# Reading a Minibinder Interface on an AIG2-Like Domain Protein

The target is the gamma-glutamylcyclotransferase AIG2-like domain-containing protein from a Planctomycetia bacterium; the sequence used may be one domain of it. The binder is a 94-residue minibinder.

Target sequence: MPAPPRHLFVYGTLRPALASGESRRLIHGLHVTGNATVPGRLYDLGDYPGLTAGHGLVHGDVLEIDQPERLTALDAYEECGGPQPLFYREQAVATFPDGQCLPVWIYRYGQSIQNAQLLPHGDYARQWKAARG

Starting binder: SNEERLESLREAREIVEKYEKIDEEIDGDEDLLLEVFEFIHKIILLAEDDEEAWDQLTEIQSEALKGEIKTKKEAGEKLEGIVEYLIEKAEEEQ

A model of the two together, with the target as the first chain:
């Protein structure tokens, strides 16, 4: 049985440059391995983005997980429990700019994207900067 | 260019053919598994806007992550049809 990933890919409000309040506390102290992409589509859901399967590249940051309790807290924040989870924590492959790959955890959006705006550039930091400007 | 993409796809086919001759285990070997991920990612980029190919290639990555692909031979066998399809599509576009 394969070992679980020791890294987390974050693409929204958990990105170090975007995190504040609770999200900043949740990632406090984690080593940032670098910027990367994962395959998928990115949607703007108003207060946060959501990643789904599909054609595209989603931009984000890779964080090294220091201990298992960190993921437990993050799962609660992302509302991964219950019969209709808001997000699912899943395995994916992150790719760094030099082409190296790394197994990572991601939080995949688990609800309808029927009325959500697709972000074709796949980079929530661009969306976040535009909202502040 | 389409010509450069087609040449890269033909190189990927050669790598797939070499994989199919190798019964080397990748499950539990981090370096070999990463090599397979990097190879699949290169094919993903060569698929460009082909959504079906992207779905199949990312599923193969997921299977490898879960330890469901045990050897390079198995990886090659799963990639062969997709690479041939992409080559045929690229040849039709010339």
């Amino acid at each position: 049985m394969p070992a679980p990933p020791r890294h987390l890919f974050v693409y929204g409000t958990l990105r170090p440059a975007l995190a504040s309040g609770e999200s900043r506390r949740l990632i406090h102290g984690l080593h940032v391995t670098g910027n990367a992409t994962v395959p998928g589509r990115l949607y703007d859901l108003g207060d946060y983005p959501g990643l789904t399967a599909g054609h595209g590249l989603v931009h984000g940051d890779v964080l090294e997980i220091d201990q298992p309790e960190r993921l437990t807290a993050l799962d609660a924040y992302e509302e991964c429990g219950g019969p209709q989870p808001l997000f699912y924590r899943e395995q994916a492959v992150a790719t760094f700019p030099d082409g190296q790959c790394l197994p990572v955890w991601i939080y995949r959006y688990g609800q309808s994207i029927q009325n959500a705006q697709l972000l074709p550039h796949g980079d929530y930091a661009r969306q976040w900067k535009a909202a502040r400007g | 260019s389409n010509e450069e993409r087609l040449e890269s796809l033909r190189e990927a086919r050669e790598i797939v053919e070499k994989y199919e001759k190798i019964d080397e285990e990748i499950d539990g070997d981090e370096d070999l598994l990463l090599e397979v991920f990097e190879f699949i990612h290169k094919i993903i980029l060569l698929a460009e806007d082909d959504e079906e190919a992207w779905d199949q290639l990312t599923e193969i990555q997921s299977e490898a992550l879960k330890g469901e692909i045990k050897t390079k031979k198995e990886a090659g066998e799963k990639l062969e049809g997709i690479v041939e399809y992409l080559i045929e599509k690229a040849e039709e576009e010339q």

Every structure and every binding effect described here is computed, not measured in a laboratory.

## The site

The binder covers target strands carrying Pro39, Leu57, Gln91 to Val93, Thr95, Gly99 to Cys101 and Pro103, plus loops around Met1, Pro2 and Gly54 to Gly56. Two binder helices do most of the work. On helix 2, Phe37 lies against Val93, Cys101 and Pro103, Glu38 sits over Gln100 and Cys101, and His41 hydrogen-bonds to Thr95. On helix 3, Trp54 covers Pro39, His55, Gly56 and Leu57, with Glu51 beside His55. Further along, Thr58 meets Pro39, Gln61 meets Val93, and Leu65 reaches Gln91, Ala92, Val93 and Pro103. In the loop between the helices, the backbone of Glu48 hydrogen-bonds to His55.

Each variant below is compared with the running best, which is at first the starting binder.

## L65A

What happens when Leu65, on helix 3, is cut back to alanine?

Result: L65A is predicted to impair binding severely, so the starting binder stays the running best. Leu65 rests on target Gln91, Ala92, Val93 and Pro103; Ala65 only grazes Pro2, Gln91 and Val93. The likely reason is size, since alanine is too small to fill leucine's space.

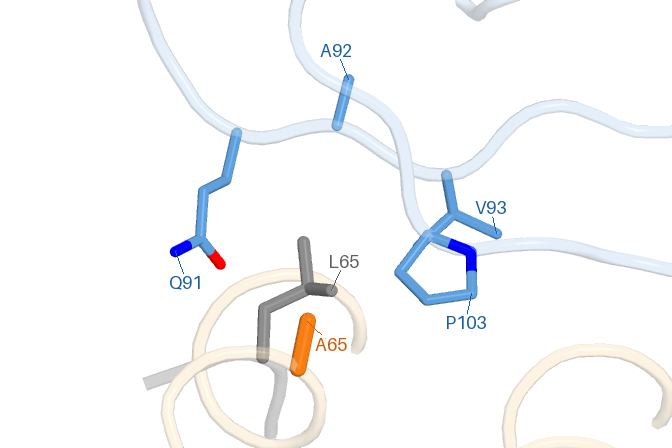
Close-up of L65A with target residues Gln91, Ala92, Val93 and Pro103; the old side chain is gray, the new one orange and the target blue. Only one of the repeated predictions is pictured each time, with dashes for its possible hydrogen bonds; the text counts only contacts that most of the models share.

## E38K

Does the charge at position 38, on helix 2, matter if glutamate becomes lysine?

Result: E38K is predicted to leave binding about the same, and it is not carried forward. Glu38 lies over target Gln100 and Cys101, while Lys38 keeps only Cys101. Reversing the charge costs little here, which suggests that a negative charge is not essential.

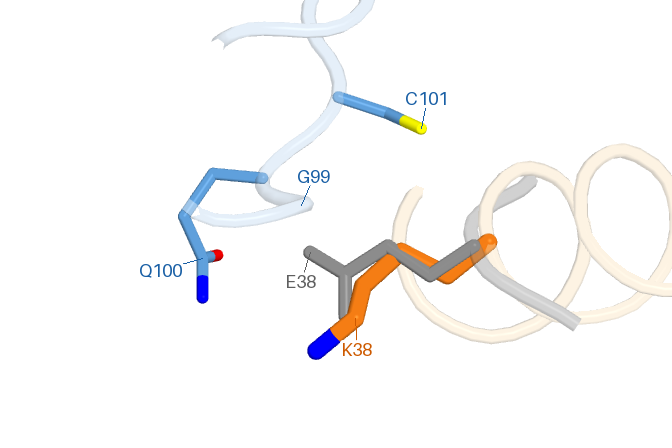
Close-up of E38K with target residues Gly99, Gln100 and Cys101.

## E38I/Q61Y/L65M

Can three edits, one on helix 2 and two on helix 3, make the surface greasier?

Result: E38I/Q61Y/L65M comes out behind in the prediction, and the running best stands. The whole binder shifts on the target. Ile38 now meets Val93, but Tyr61 and Met65 make only glancing contacts, and the unedited Phe37 loses Val93, Cys101 and Pro103. New contacts near the target's Met1, Pro2 and Ala3 do not make up for this. The variant cannot say which edit is to blame.

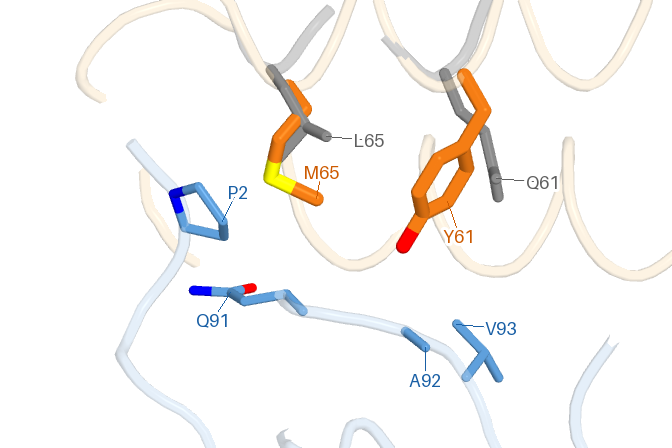
Close-up of L65M and Q61Y, with the old binder laid onto the new pose, and target residues Pro2, Gln91, Ala92 and Val93.

## E38N/E51M/L65I

How does the binder take a shorter polar residue at 38, a methionine at 51 and an isoleucine at 65?

Result: E38N/E51M/L65I is expected to reduce affinity by a wide margin, and it is dropped. The model finds no reliable placement for this variant, so there are no new contacts to read. What is at stake is clear only from the old ones: Glu38 on Gln100 and Cys101, Glu51 on His55, and Leu65 on its four neighbors.

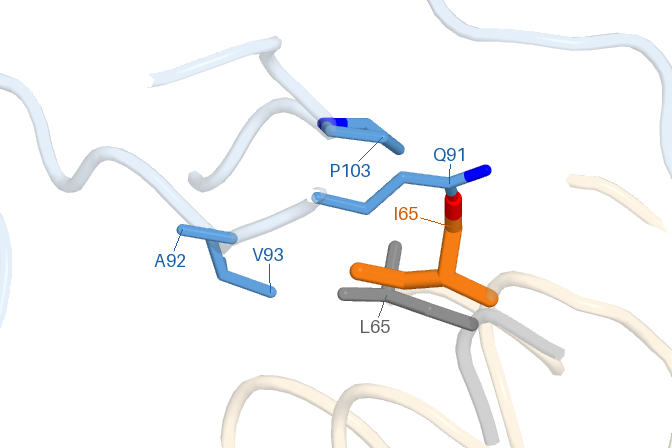
Close-up of L65I, one of the three edits, with target residues Gln91, Ala92, Val93 and Pro103.

## L65I

And isoleucine at 65 alone, with the same number of carbons as leucine but a different branching?

Result: L65I underperforms in silico, though less badly than L65A, and Leu65 is kept. Ile65 still rests on target Gln91, Ala92 and Val93 but loses Pro103. Shape as well as size therefore seems to count in this pocket.

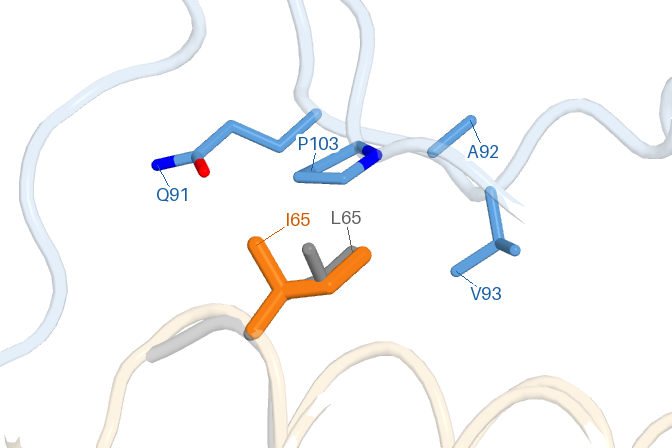
Close-up of L65I with target residues Gln91, Ala92, Val93 and Pro103.

## F37L/W54F/L65A

Can the binder trim three greasy side chains at once, Phe37 on helix 2 and Trp54 and Leu65 on helix 3?

Result: F37L/W54F/L65A is predicted to improve binding and becomes the running best, with all three edits carried forward. Leu37 keeps Phe37's contacts with Val93, Cys101 and Pro103. Phe54 keeps Pro39, His55 and Gly56 but gives up Leu57, and Ala65 touches its neighbors only lightly. His41 now also meets Cys101, and Lys66 meets Gln91. L65A fails badly alone, so its neighbors appear to alter its cost; the gain belongs to the set, not to any one edit.

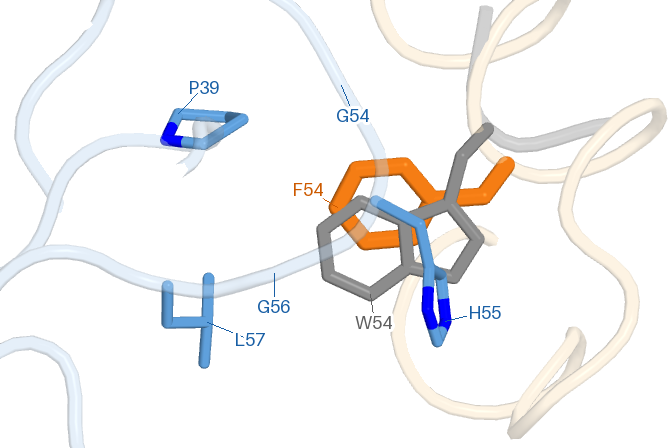
Close-up of W54F with target residues Pro39, Gly54, His55, Gly56 and Leu57.

## F54Y

Would a hydroxyl on the new Phe54 help?

Result: F54Y is predicted to diminish binding sharply, and Phe54 stays. Tyr54 still lies on target Pro39 and His55, and its side chain hydrogen-bonds to the backbone of Gly56. Binder Glu30 even gains a salt bridge with target Arg6. These contacts do not explain the loss; they show that an added hydrogen bond need not bring a predicted gain.

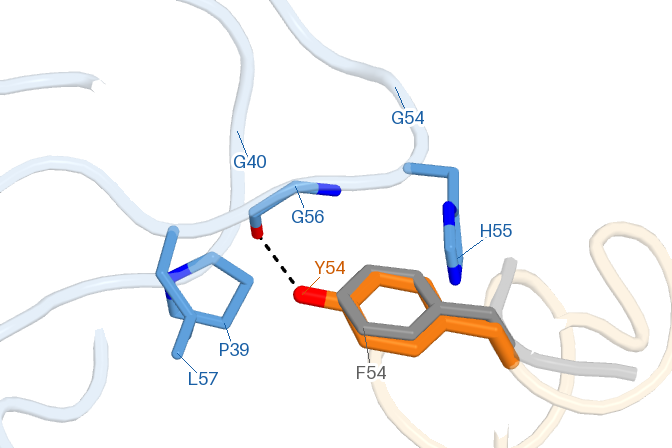
Close-up of F54Y with target residues Pro39, Gly40, Gly54, His55, Gly56 and Leu57.

## D55A

Is Asp55, next door on helix 3, doing anything useful?

Result: D55A makes next to no difference in the prediction, and the running best is unchanged. Asp55 only brushes target Gly54 and His55, and Ala55 has no lasting contact. Little is lost, presumably because little was there.

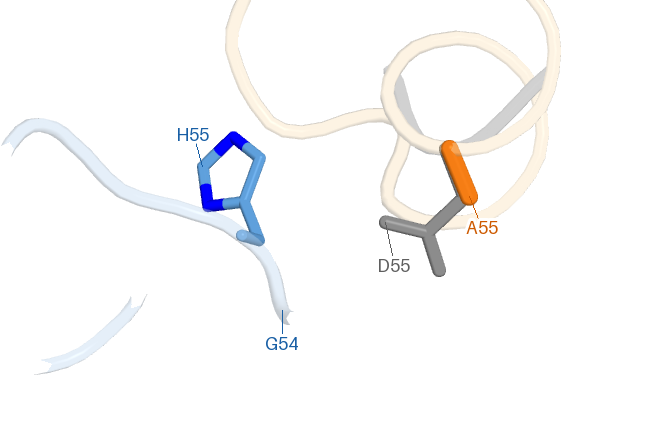
Close-up of D55A with target residues Gly54 and His55.

## T58Q

Can a longer polar side chain replace Thr58 on helix 3?

Result: T58Q comes out far behind in the prediction, and threonine is kept. Gln58 still reaches Pro39, but contacts elsewhere fall away: Leu37 leaves Val93, His41 loses its hydrogen bond to Thr95, and the Glu48 backbone loses its own to His55. The bulkier side chain probably disturbs how the binder sits.

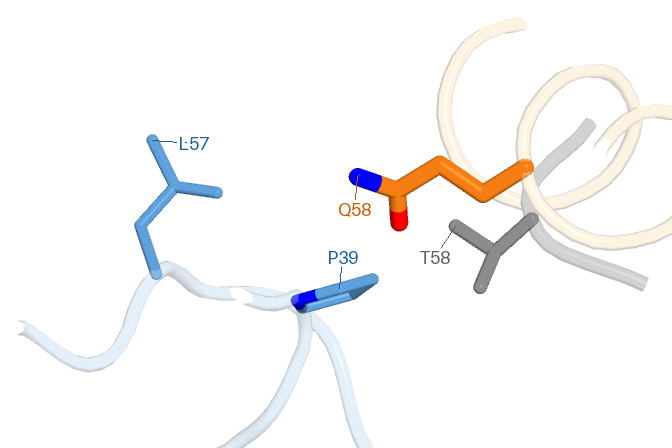
Close-up of T58Q with target residues Pro39 and Leu57.

## E38Q

What if Glu38 keeps its length but gives up its charge?

Result: E38Q is predicted to bind about as well as the running best, which stays in place. Gln38 remains on Gln100 and Cys101, and its side chain adds a hydrogen bond to the backbone of Cys101. As with E38K, losing the negative charge seems to matter little.

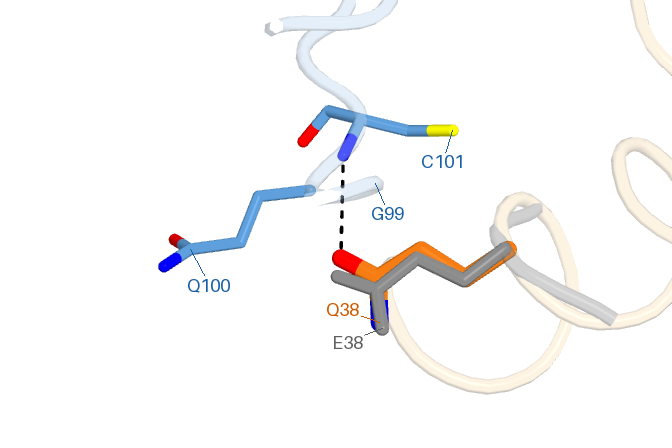
Close-up of E38Q with target residues Gly99, Gln100 and Cys101.

## D27N

Does the loop residue Asp27 need its charge?

Result: D27N leaves predicted affinity roughly where it was, and it is not adopted. Asp27's side chain hydrogen-bonds to the backbone of target Met1, whereas Asn27 merely skims Pro2. That hydrogen bond at the edge of the site seems to be worth little, though a new one from Glu38 to the Cys101 backbone may mask a small loss.

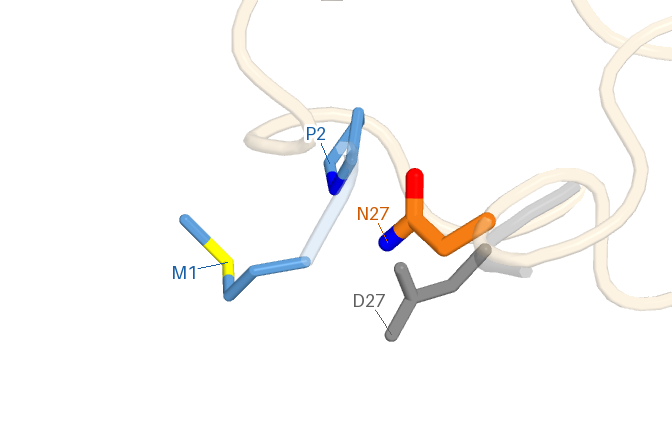
Close-up of D27N with target residues Met1 and Pro2.

## E38I/E51H/Q61R

Can positions 38, 51 and 61 all change character together?

Result: E38I/E51H/Q61R is predicted to impair binding heavily, and none of it is kept. The model offers no trustworthy pose, so the contacts cannot explain the drop. In the running best, Glu38 covers Gln100 and Cys101, Glu51 sits by His55 and Gln61 lies on Val93. The fault could lie with any of the three edits or their combination.

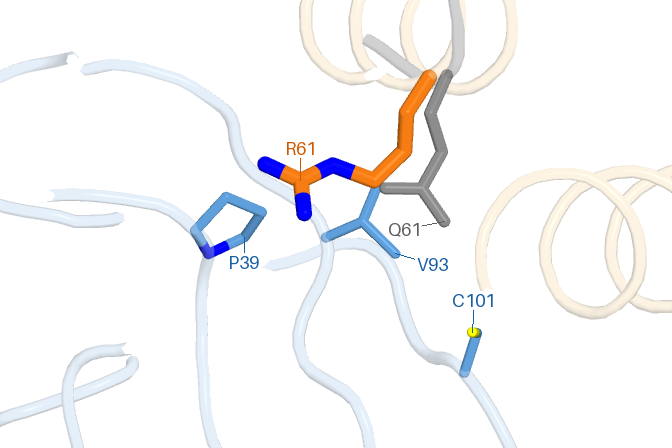
Close-up of Q61R, with the variant laid onto the earlier design's pose, and target residues Pro39, Val93 and Cys101.

## E38D

What if Glu38 keeps its charge but gets shorter?

Result: E38D is expected to reduce affinity greatly, and Glu38 remains. Asp38's side chain hydrogen-bonds to the Cys101 backbone but no longer rests on Gln100. Nearby, Leu37 loses Cys101 and Phe54 loses Gly56. Since the longer lysine and glutamine are both tolerated, side-chain length appears to matter more here than charge.

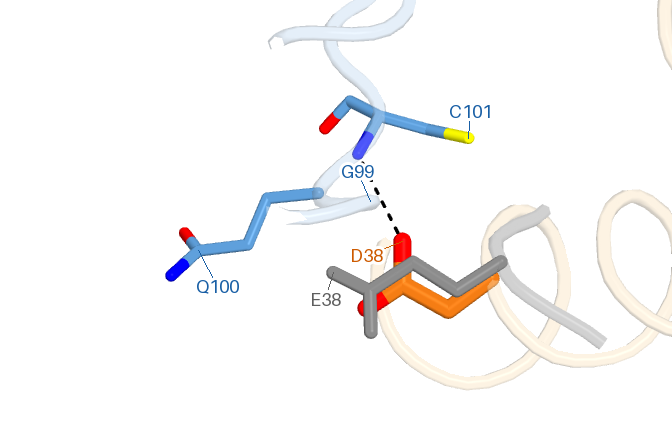
Close-up of E38D with target residues Gly99, Gln100 and Cys101.

## F54A

How much rides on the ring at position 54?

Result: F54A underperforms in silico by a large margin, and Phe54 is retained. Ala54 has no steady contact with the target, where Phe54 covers Pro39, His55 and Gly56. The hydrogen bonds from His41 to Thr95 and from the Glu48 backbone to His55 also vanish. Removing a large aromatic surface is the likely cause.

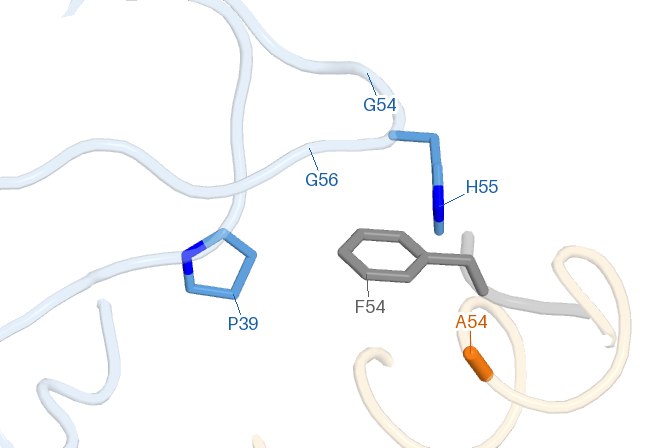
Close-up of F54A with target residues Pro39, Gly54, His55 and Gly56.

## L34I/E48M/F54W

Does tryptophan suit position 54 again when Leu34, on helix 2, and Glu48, in the loop, change too?

Result: L34I/E48M/F54W is predicted to diminish binding, and the running best holds. Trp54 regains Leu57 and its side chain hydrogen-bonds to the Gly54 backbone, but it loses Pro39. Met48 keeps the backbone hydrogen bond to His55, and Ile34 has only a slight touch on Cys101. Losing Pro39 may contribute, but the edits are not separated.

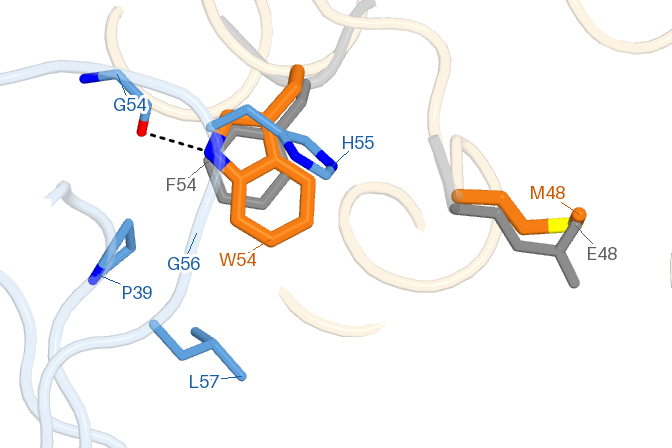
Close-up of F54W and E48M with target residues Pro39, Gly54, His55, Gly56 and Leu57.

## S62V

Can Ser62, at the margin of helix 3, use a greasier side chain?

Result: S62V outperforms the running best in silico and replaces it. Ser62 just touches Gln91; Val62 touches Gln91 and Ala92, both lightly. A nonpolar side chain plausibly suits Ala92 better, though such faint contacts explain the gain only in part.

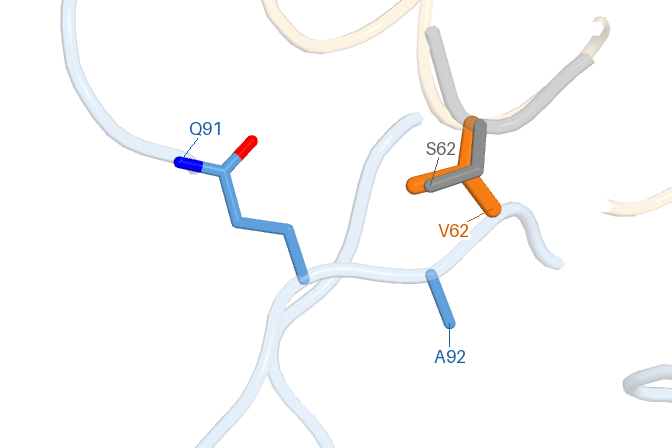
Close-up of S62V with target residues Gln91 and Ala92.

## L34F/L37R/E48P

Will helix 2 and the loop accept a larger ring at 34, a charge at 37 and a proline at 48?

Result: L34F/L37R/E48P is predicted to impair binding badly, and it is set aside. No dependable pose emerges. Leu37 normally lies on Val93, Cys101 and Pro103, a mostly nonpolar patch where a charged arginine looks ill-suited, but the other two edits could be just as harmful.

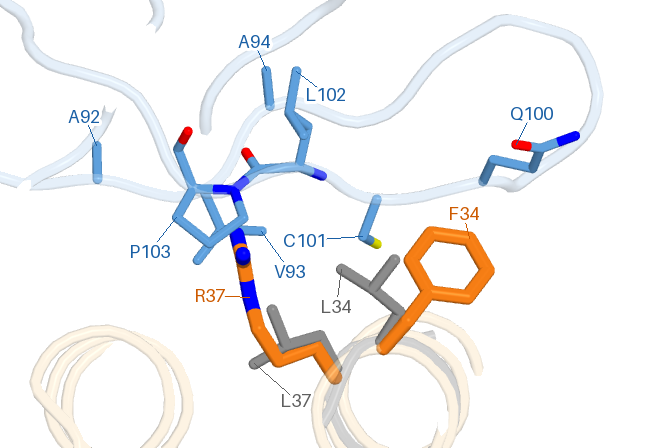
Close-up of L37R and L34F, with the variant laid onto the earlier design's pose, and target residues Ala92, Val93, Ala94, Gln100, Cys101, Leu102 and Pro103.

## E38Q, with Val62 in place

Does the glutamine swap at 38 behave differently beside Val62?

Result: E38Q is again predicted to be about even with the running best, so Glu38 stays. Gln38 lies on Gln100 and Cys101 as before and adds Gly99. The extra contact brings no clear gain, in keeping with the earlier E38Q variant.

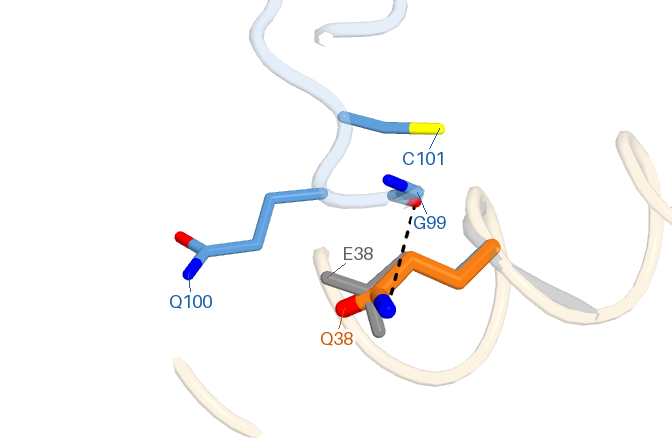
Close-up of E38Q with target residues Gly99, Gln100 and Cys101.

## Q61V

Would valine at 61 make a better partner for target Val93?

Result: Q61V is expected to reduce affinity severely, and Gln61 is kept. Gln61 rests on Val93, yet the model cannot place the valine variant with any confidence. The contacts give no reason, but a nonpolar match on paper is clearly not enough.

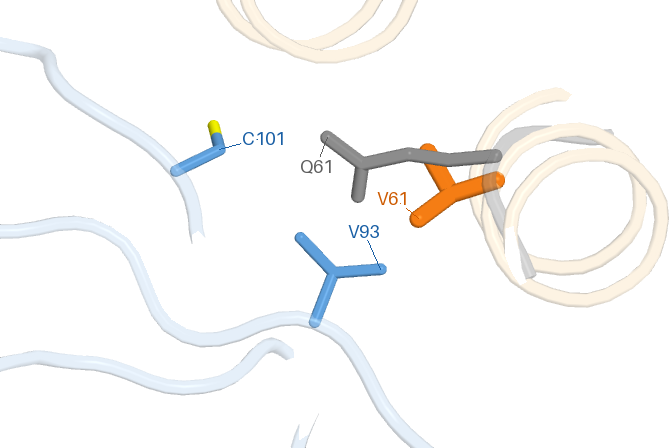
Close-up of Q61V, with the variant laid onto the earlier design's pose, and target residues Val93 and Cys101.

## The overall best

The best design is the starting binder with F37L/W54F/L65A and S62V. It is predicted to bind far better than the start, with a confidently modelled interface.

Final binder: SNEERLESLREAREIVEKYEKIDEEIDGDEDLLLEVLEFIHKIILLAEDDEEAFDQLTEIQVEAAKGEIKTKKEAGEKLEGIVEYLIEKAEEEQ

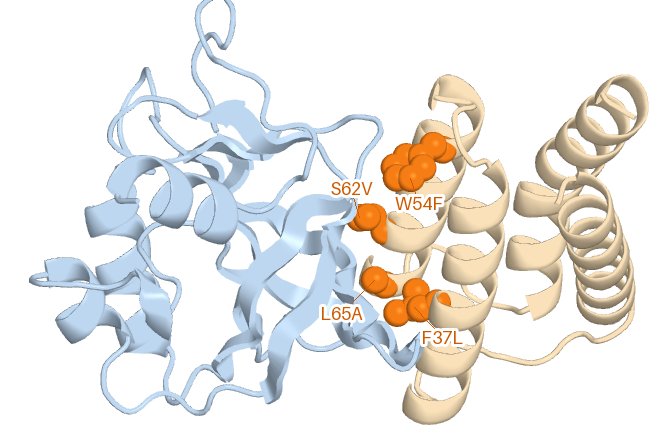
The whole final complex, with the target pale blue, the binder pale orange and the side chains that differ from the start as orange spheres.

## What this target wants from a binder

The predictions favor a phenylalanine at 54, lying on Pro39, His55 and Gly56. Alanine and tyrosine there are both costly, and tryptophan trails in a mixed variant. Position 37 calls for a nonpolar side chain against Val93, Cys101 and Pro103: leucine serves in the best design, while arginine appears only in a failed trio.

Position 38 favors length over charge. Glutamate, glutamine and lysine come out level, but aspartate falls far behind. Threonine at 58 and glutamine at 61 are best left alone, since the single edits T58Q and Q61V both do serious predicted harm.

Position 65 depends on its surroundings. Leucine beats alanine and isoleucine in the starting binder, yet alanine is part of the improved trio. Valine at 62 is a gain at the edge of the site, while D55A and D27N change little.

His41, bonded to Thr95, and the Glu48 backbone, bonded to His55, are worth preserving, though neither is tested by an edit of its own. Above all, the predictions advise against judging an edit by one new contact: F54Y gains a hydrogen bond and still falls far behind.